# Mutating a minibinder against a bacterial STAS/SEC14 domain-containing protein

The target is a bacterial STAS/SEC14 domain-containing protein, possibly just one domain of it. Its binding site is mostly helical, with a glutamate-rich stretch, several exposed hydrophobic side chains and short flanking loops.

Target sequence: MNTIKIKVSPLDLLQAIQQLSQPELDQFIETFLQFKAQKIAPNLSKQESELLLKINQDLPLELQHQYQILIEKRHQETLTESEYEQLLELTEQVEKYQAQRMEYLTQLAQIRQVSLTTLITQMGVKSINND

The starting 94-residue minibinder: MRRFRRDDGDDDDDDEKLERLAKKQAKKRAERLAGVFPLIKKNQEKHGVSPEIIIILIIIFIILIILSYYPPDDGSFWWILESILELLAEFSRR

This is the structural model for those sequences.
């Protein structure tokens, strides 16, 4: 692959930036910040960074709270039939989220060329929904 | 066993609906597990994990399929899988 060098003066860049609309300027700034973040952490690829964010993403706090409330009612045997139906729907959402997280972990293990069990040990990955 | 004859109850319709929803959830859980396990097995085989550990994984997978129809009371089914994988990592260090 050939590298092309283009020399652009800071003054040319300032003139181009002054012509951007406000939405275009906002998009440029966001893209530049993403590029700068990659330069600060050069040992991580963009793919690895995105996977790590997805793997470490918590369930929405409201969903976690509702789930914990209904699980506690199940343990106390005070669920109504309507609450049991709600628990079934929340369990579906939680399990879909957890299955996706497992798929992301497998993808990260492939990128790092390690076994999934090794990756889990290196990261200290635990269920974050039962804190 | 005693049998109570009841003419039409909303409770019977609600019980049937909830049982159908629970069976649908169990089927989806089993399908998700069946989709994830081949990825895990292939990864473990690629990295030279011993055949004994692969057999243990297969047995655990079968148990988890059976358990998919009887979810734990605390809603921690998939966390059980992650915990088992952590235990296998500890075991395979030897």
């Amino acid at each position: 692959m050939n590298t092309i060098k283009i020399k652009v003066s800071p003054l040319d860049l300032l003139q181009a930036i002054q012509q951007l609309s406000q939405p275009e300027l906002d998009q440029f700034i966001e893209t530049f910040l993403q590029f700068k973040a990659q330069k600060i952490a050069p040992n991580l690829s963009k793919q690895e960074s995105e996977l790590l964010l997805k793997i470490n993403q918590d369930l929405p706090l409201e969903l976690q709270h509702q789930y914990q409330i209904l699980i506690e009612k199940r343990h106390q045997e005070t669920l109504t039939e309507s609450e049991y139906e709600q628990l079934l729907e929340l369990t579906e959402q939680v399990e879909k989220y957890q299955a996706q997280r497992m798929e992301y972990l497998t993808q990260l293990a492939q990128i790092r060329q390690v076994s999934l069990t090794t990756l889990i040990t290196q990261m200290g990955v635990k269920s974050i929904n039962n804190d | 066993m005693r049998r109570f004859r009841r003419d039409d109850g909303d409770d019977d319709d609600d019980d049937e609906k909830l049982e159908r929803l629970a069976k649908k959830q169990a089927k989806k859980r089993a399908e998700r597990l069946a989709g994830v396990f081949p990825l895990i097995k292939k990864n473990q085989e690629k990295h030279g994990v011993s055949p004994e550990i692969i057999i243990i994984l297969i047995i655990i997978f079968i148990i988890l399929i059976i358990l998919s129809y009887y979810p734990p009371d605390d809603g921690s089914f998939w966390w059980i899988l992650e915990s088992i994988l952590e235990l296998l990592a500890e075991f395979s260090r030897r």

All structures and binding changes here come from a model's prediction of each variant's interface, and none is measured. Each step mutates the best binder so far, called the reference, and is compared with it.

## Step 1: Lys17→Ile/Arg29→Glu/Asp74→His

Predicted affinity is far lower, and the starting design remains the reference. The binder's first helix originally forms salt bridges from Lys17 to target Glu85 and from Arg29 to target Glu95, while its Asp74 only grazes the target. The variant has no reliable docking position. Removing two bridges and facing Glu95 with another acid is a plausible cause, though the three effects cannot be separated.

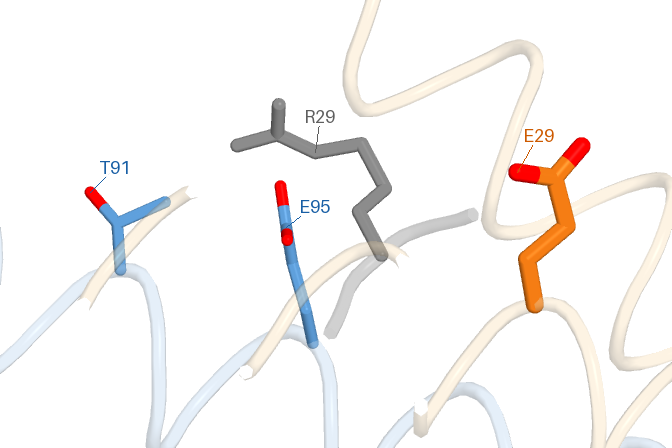
Arg29→Glu overlaid on the earlier pose near target Thr91 and Glu95, with the old side chain gray, the new one orange and target residues blue. Dashes in these pictures mark polar contacts in a single prediction; the description keeps to bonds found in a majority of the models.

## Step 2: Ala22→Leu/Arg29→Ser

This pair is predicted to weaken binding severely and is dropped. Binder Ala22 rests against target Leu88 in the reference, but the model cannot place the variant with confidence. Serine is too short and lacks the charge to replace arginine's bridge to target Glu95. Two poor results now involve binder Arg29, although neither isolates it.

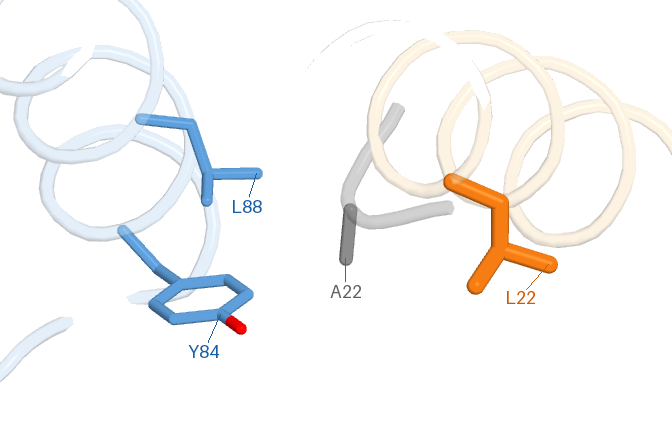
Ala22→Leu superimposed on the earlier pose, with target Tyr84 and Leu88.

## Step 3: Asp74→Glu

The mutation is predicted to be neutral, so the reference stands. Aspartate in this binder loop brushes target Ile71 and His75, whereas glutamate makes a backbone hydrogen bond with target Asn129. The charge is conserved, and the new bond brings no evident gain.

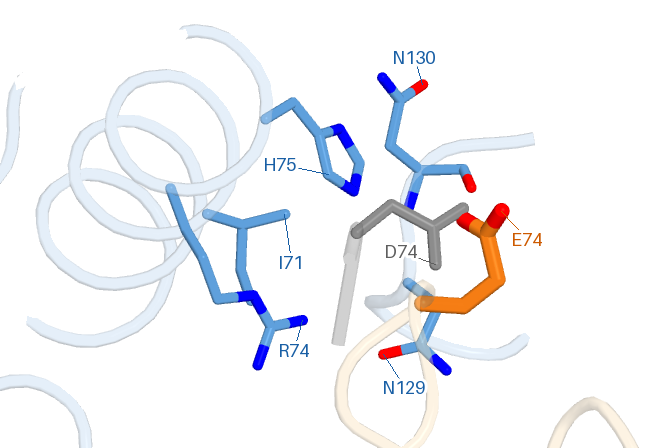
Asp74→Glu with target Ile71, Arg74, His75, Asn129 and Asn130.

## Step 4: Gln44→Met/Glu82→Gly/Leu88→His

The modelled interaction gets weaker, and none of these is kept. All three binder residues go from marginal contact to no consistent contact: Gln44 and Leu88 lie near target Thr117, and Glu82 near target Arg101 and Met102. Binder Val36 gains packing on target Ala99. Such small changes explain little, though glycine at 82 may destabilize the binder's third helix.

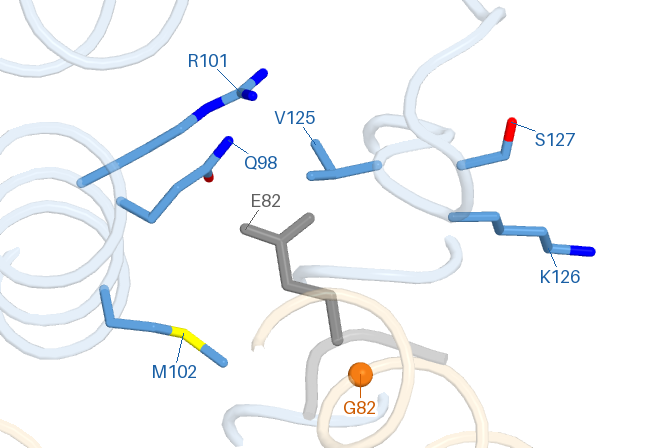
Glu82→Gly with target Gln98, Arg101, Met102 and Val125 through Ser127.

## Step 5: Leu39→Asn

By the model, this single mutant is much less likely to bind, and it is discarded. Leu39, in the binder's first helix, packs against target Thr106; with asparagine, no dependable complex emerges. A polar amide is a poor substitute for a hydrophobic contact and also favors helices less, so either the interface or the binder's fold could be suffering.

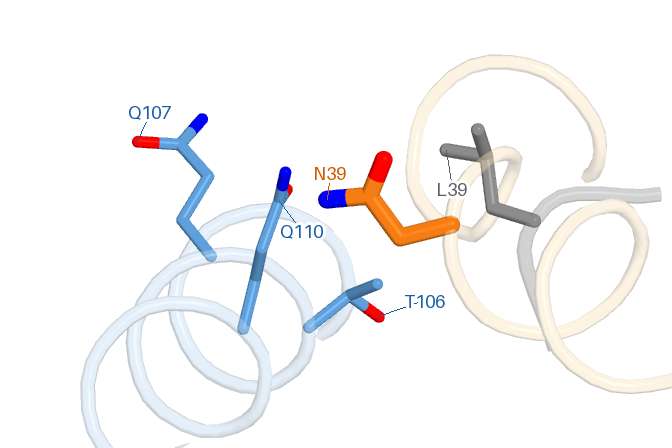
Leu39→Asn placed on the earlier pose, beside target Thr106, Gln107 and Gln110.

## Step 6: Phe4→Tyr/Val36→Leu

Predicted affinity is higher, and this variant becomes the reference. In the binder's N-terminal loop, Phe4 has no lasting contact, but Tyr4 lies against target Leu79, Glu81 and Tyr84. Its neighbors join in, Arg3 packing on target Tyr84 and Arg5 forming a backbone-to-backbone hydrogen bond with target Leu79.

In the first helix, Val36 packs only on target Met102, while the longer leucine also reaches Ala99 and Glu103. Binder Ile40 loses its Met102 contact. Both mutations add packing, so either could be responsible.

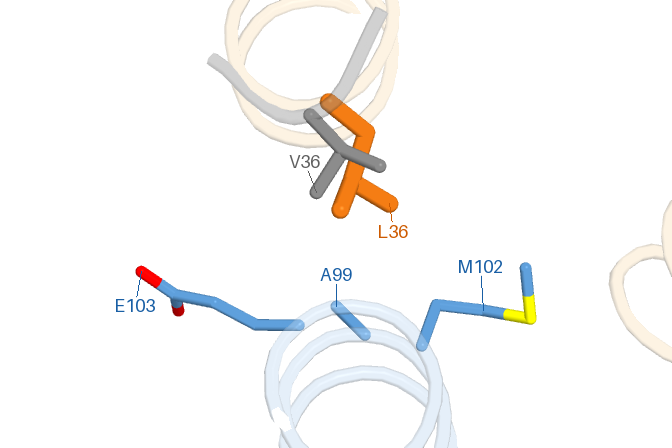
Val36→Leu with target Ala99, Met102 and Glu103.

## Step 7: Gln44→Thr/Trp79→His

Predicted binding is essentially unchanged, and the reference stays. Binder Gln44 now hydrogen-bonds to target Thr117, a link the shorter threonine loses, apparently at little cost. At binder position 79, neither tryptophan nor histidine holds a stable contact in this background.

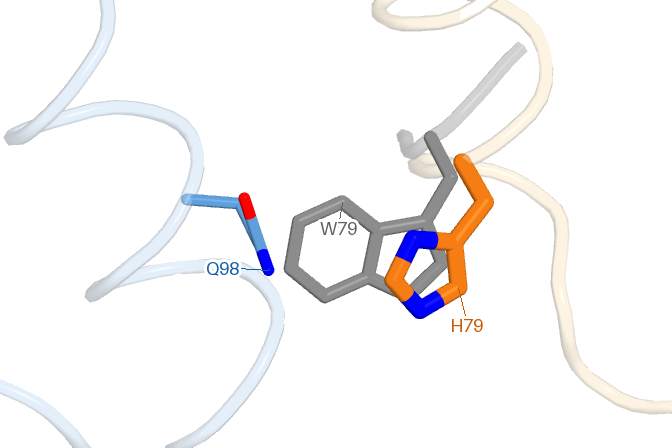
Trp79→His near target Gln98.

## Step 8: Ala22→Leu/Pro71→Ala

These mutations are predicted to be deleterious and are not carried forward. Leucine at binder position 22 packs on target Leu88, as alanine does, and binder Leu21 gains that contact too. However, binder Arg3 loses target Tyr84. Binder position 71 has no persistent contact either way. Extra bulk might shift the helix, or losing proline might loosen its loop. The complex survives with Leu22 here, which points toward the arginine mutation in step 2, though the backgrounds differ.

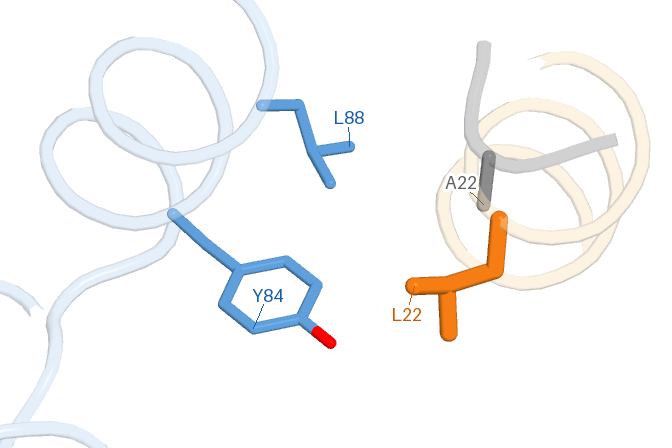
Ala22→Leu with target Tyr84 and Leu88.

## Step 9: Arg32→Lys/Ile40→Leu/Asp73→Glu

The modelled interaction gets far weaker, leaving the reference in place. Binder Arg32 bridges to target Glu92 and packs on Lys96 and Ala99, binder Ile40 packs on target Leu116, and the loop residue Asp73 hardly contacts anything. Although each swap is conservative, the variant has no well-defined pose. Lysine lacks arginine's broad guanidinium group and leucine branches differently from isoleucine, so shape may matter at either position.

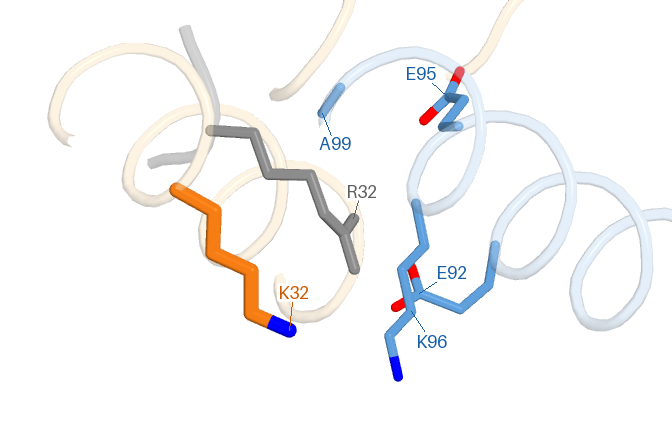
Arg32→Lys overlaid on the earlier pose, with target Glu92, Glu95, Lys96 and Ala99.

## Step 10: Pro71→Gln/Pro72→Trp/Leu85→His

The model finds this variant about as likely to bind, so it is not adopted. The two binder loop positions remain peripheral. In the third helix, Leu85 packs on target Thr117 and Ile120, whereas histidine contacts Met102, Leu116 and Ile120. Binder Phe77 picks up target Glu95, but binder Trp78 loses Glu95 and Ala99, and binder Glu82 loses a salt bridge to target Arg101. The gains and losses may simply cancel.

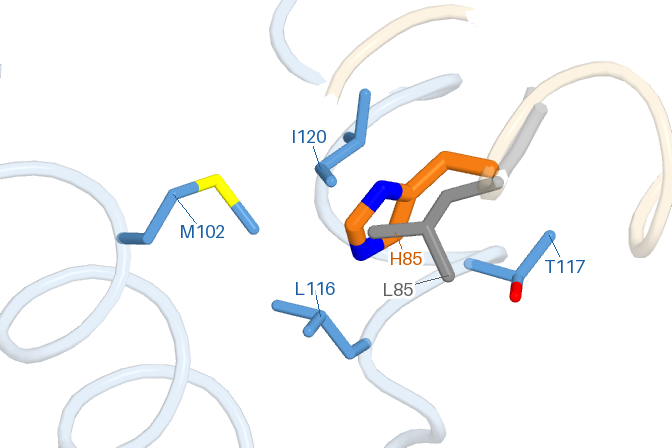
Leu85→His with target Met102, Leu116, Thr117 and Ile120.

## Step 11: Ile40→Asn/Asp74→Tyr

Predicted affinity falls sharply, and the pair is set aside. The model no longer settles on a binding mode. Binder Asp74 only skims target Ile71 and His75 in the reference, so the likelier cause is putting polar asparagine where Ile40 meets target Leu116. A contribution from the bulky tyrosine cannot be excluded.

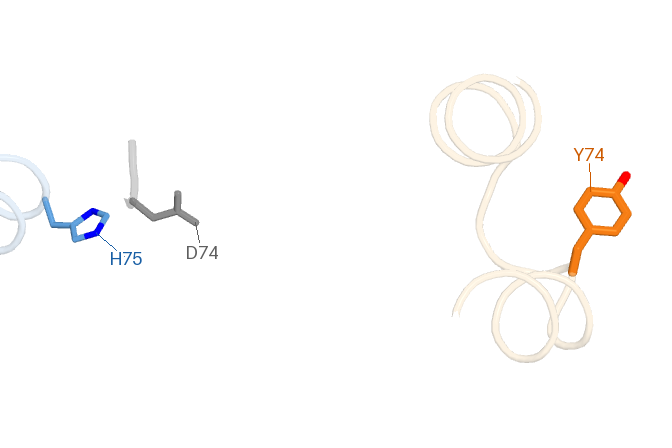
Asp74→Tyr superimposed on the earlier pose, near target His75.

## Step 12: Trp79→Arg

The predicted effect is neutral, and the reference is retained. Binder Trp79 has no regular partner here, and arginine makes only glancing contact with target Ser127 and Asp131. Together with the earlier histidine, this suggests a tolerant position at the edge of the interface.

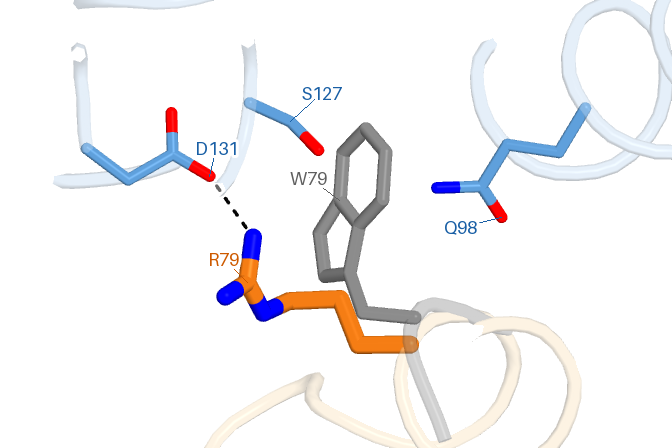
Trp79→Arg with target Gln98, Ser127 and Asp131.

## Step 13: Asp14→Leu/Ile40→Phe

The modelled interaction is about as strong as before, so neither mutation is kept. Leucine at binder position 14 replaces a like-charge encounter with target Glu81 by packing. Phe40 keeps target Leu116 and adds Met102. Meanwhile, binder Leu21 loses target Glu85 and binder Leu36 loses target Ala99, perhaps offsetting those gains. Position 40 can accommodate an aromatic ring, at least in this combination.

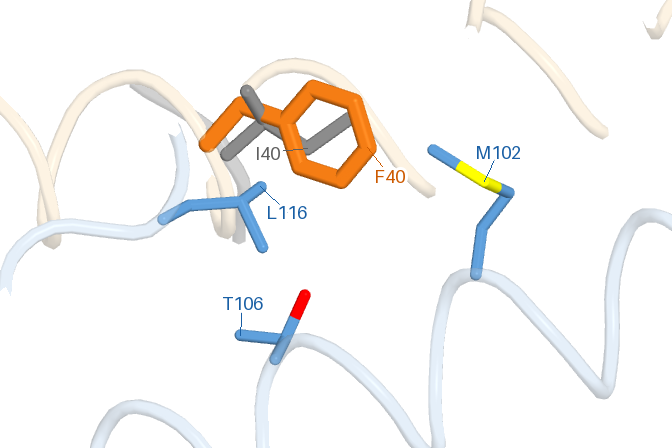
Ile40→Phe with target Met102, Thr106 and Leu116.

## Step 14: Ala89→Gly

This mutation is predicted to strengthen binding and gives the new reference. Ala89, in the binder's third helix, packs on target Thr117, while glycine only grazes Thr117 and Thr121. Elsewhere, binder Trp79 gains packing on target Ser127 and Asn130, and binder Leu36 loses target Ala99. Glycine usually costs helix stability, but removing the methyl group may let this helix settle differently against the target.

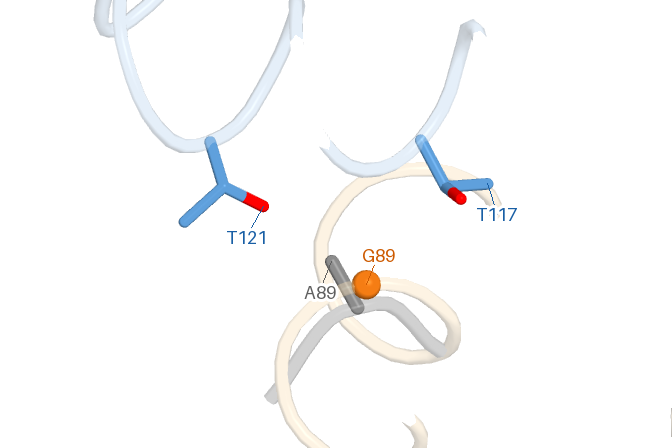
Ala89→Gly with target Thr117 and Thr121.

## Step 15: Arg3→Glu/Tyr4→Arg/Leu88→Arg

The combination is predicted to be strongly deleterious and is rejected. Binder Arg3 packs on target Tyr84, and Tyr4 covers target Leu79, Thr80, Glu81 and Tyr84. Their replacements hold none of these contacts, and binder Arg5 loses its backbone bond to target Leu79. Binder Trp79 also loses target Asn130, while binder position 88 stays marginal beside target Thr117. Release of the N-terminal loop is the most plausible explanation.

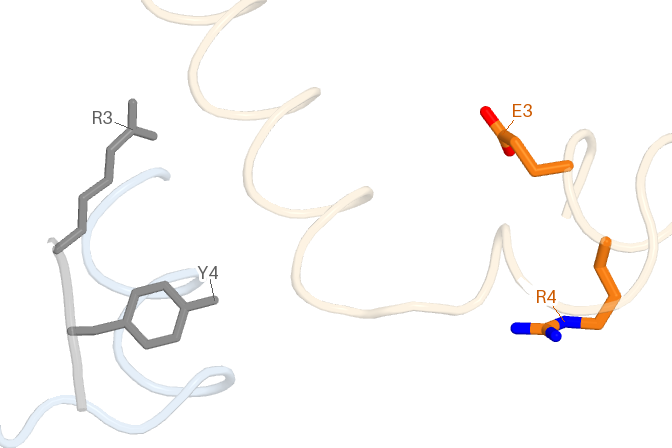
Tyr4→Arg and Arg3→Glu, with the old binder overlaid on the new pose and no target residue near enough to draw.

## Step 16: Arg3→Pro/His47→Gln/Trp78→Phe

By the model, this variant is more likely to bind, and it takes over as the reference. Each new side chain keeps its predecessor's packing partners on the target: Pro3 has Tyr84, Gln47 has Gln113, Val114 and Ser115, and Phe78 has Glu95, Gln98 and Ala99. Histidine's hydrogen bond to the target Val114 backbone disappears, as does binder Trp79's contact with target Asn130.

Binder Leu36 regains target Ala99, and binder Leu85 gains target Met102. A smaller ring at 78 might allow closer packing, and proline might stiffen the N-terminal loop, but no mutation can be credited individually.

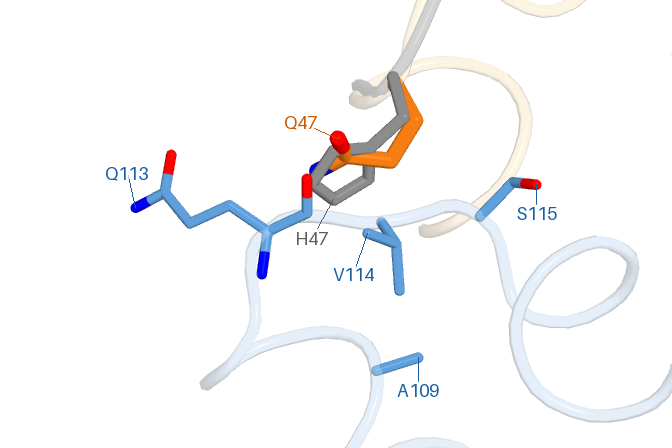
His47→Gln with target Ala109, Gln113, Val114 and Ser115.

## Step 17: Gly35→Lys/Ser92→Glu

Predicted affinity stays about level, and the reference is unchanged. Neither original binder residue engages the target consistently. Lys35 adds a salt bridge to target Glu103, and binder Glu92 hydrogen-bonds to target Ser115, Thr117 and Thr118. Such polar contacts compete with water, which may be why they bring no clear benefit.

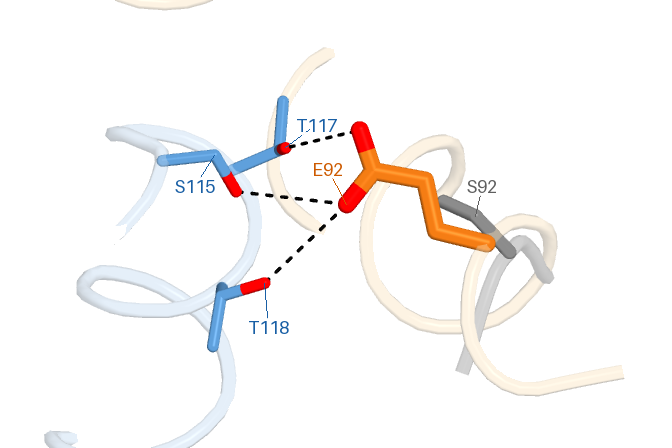
Ser92→Glu with target Ser115, Thr117 and Thr118.

## Step 18: Arg6→Met/Arg32→Pro

The pair is predicted to weaken binding drastically and is not kept. No trustworthy pose remains. Binder Arg6 only brushes target Glu81, whereas Arg32 supplies the bridge to target Glu92 and packing on Lys96 and Ala99. Proline cannot form that bridge and tends to break helices, making it the main suspect.

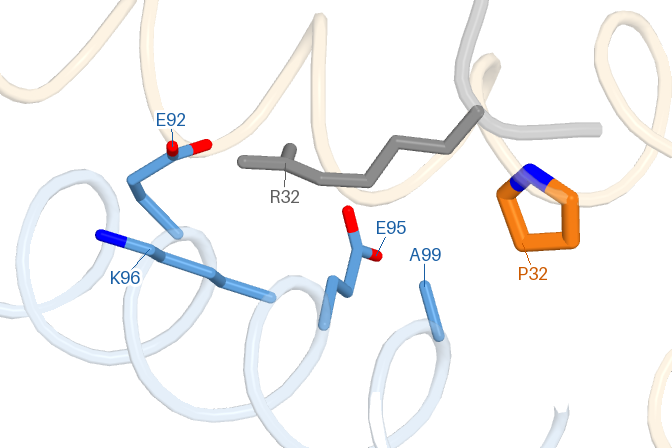
Arg32→Pro placed on the earlier pose, with target Glu92, Glu95, Lys96 and Ala99.

## The resulting design

The best design is the one from step 16, carrying Arg3→Pro/Phe4→Tyr/Val36→Leu/His47→Gln/Trp78→Phe/Ala89→Gly. Its interface is modelled confidently, and its predicted affinity is far higher than the starting design's.

Final sequence: MRPYRRDDGDDDDDDEKLERLAKKQAKKRAERLAGLFPLIKKNQEKQGVSPEIIIILIIIFIILIILSYYPPDDGSFFWILESILELLGEFSRR

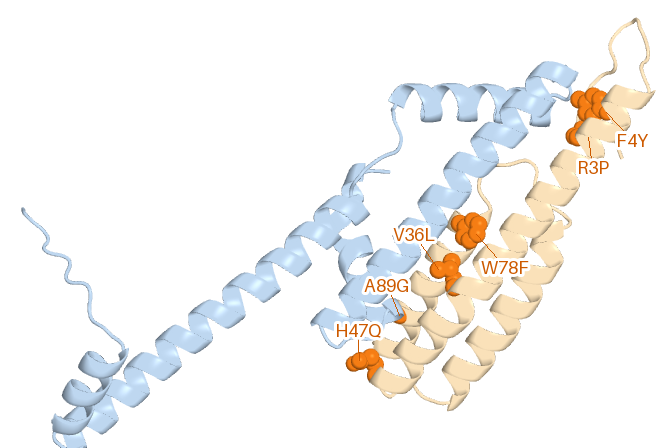
The whole final complex, with the target pale blue, the binder pale orange and side chains that differ from the start as orange spheres.

## What this target wants from a binder

The predictions favor positive side chains along the target's acidic stretch: binder Lys17 faces Glu85, Lys28 and Arg32 face Glu92, and Arg29 faces Glu95. Every variant replacing either arginine has much lower predicted affinity, although each also carries other mutations.

They also favor hydrophobic packing, with binder Leu36 on target Ala99 and Met102, Ile40 on Leu116, Phe78 on Gln98 and Ala99, and Leu85 on Met102 and Ile120. Leu39 is worth preserving even though it is not among the final contacts. At the ends of the site, the model favors aromatic Tyr4 against target Leu79 and Tyr84, with Pro3 beside it, and glycine over alanine at binder position 89.

The predictions argue against asparagine at binder position 39 and, less certainly, against asparagine at 40, proline in the first helix and mutations that release the N-terminal loop. Extra polar contacts at the rim, as at binder positions 35, 74 and 92, bring no predicted gain.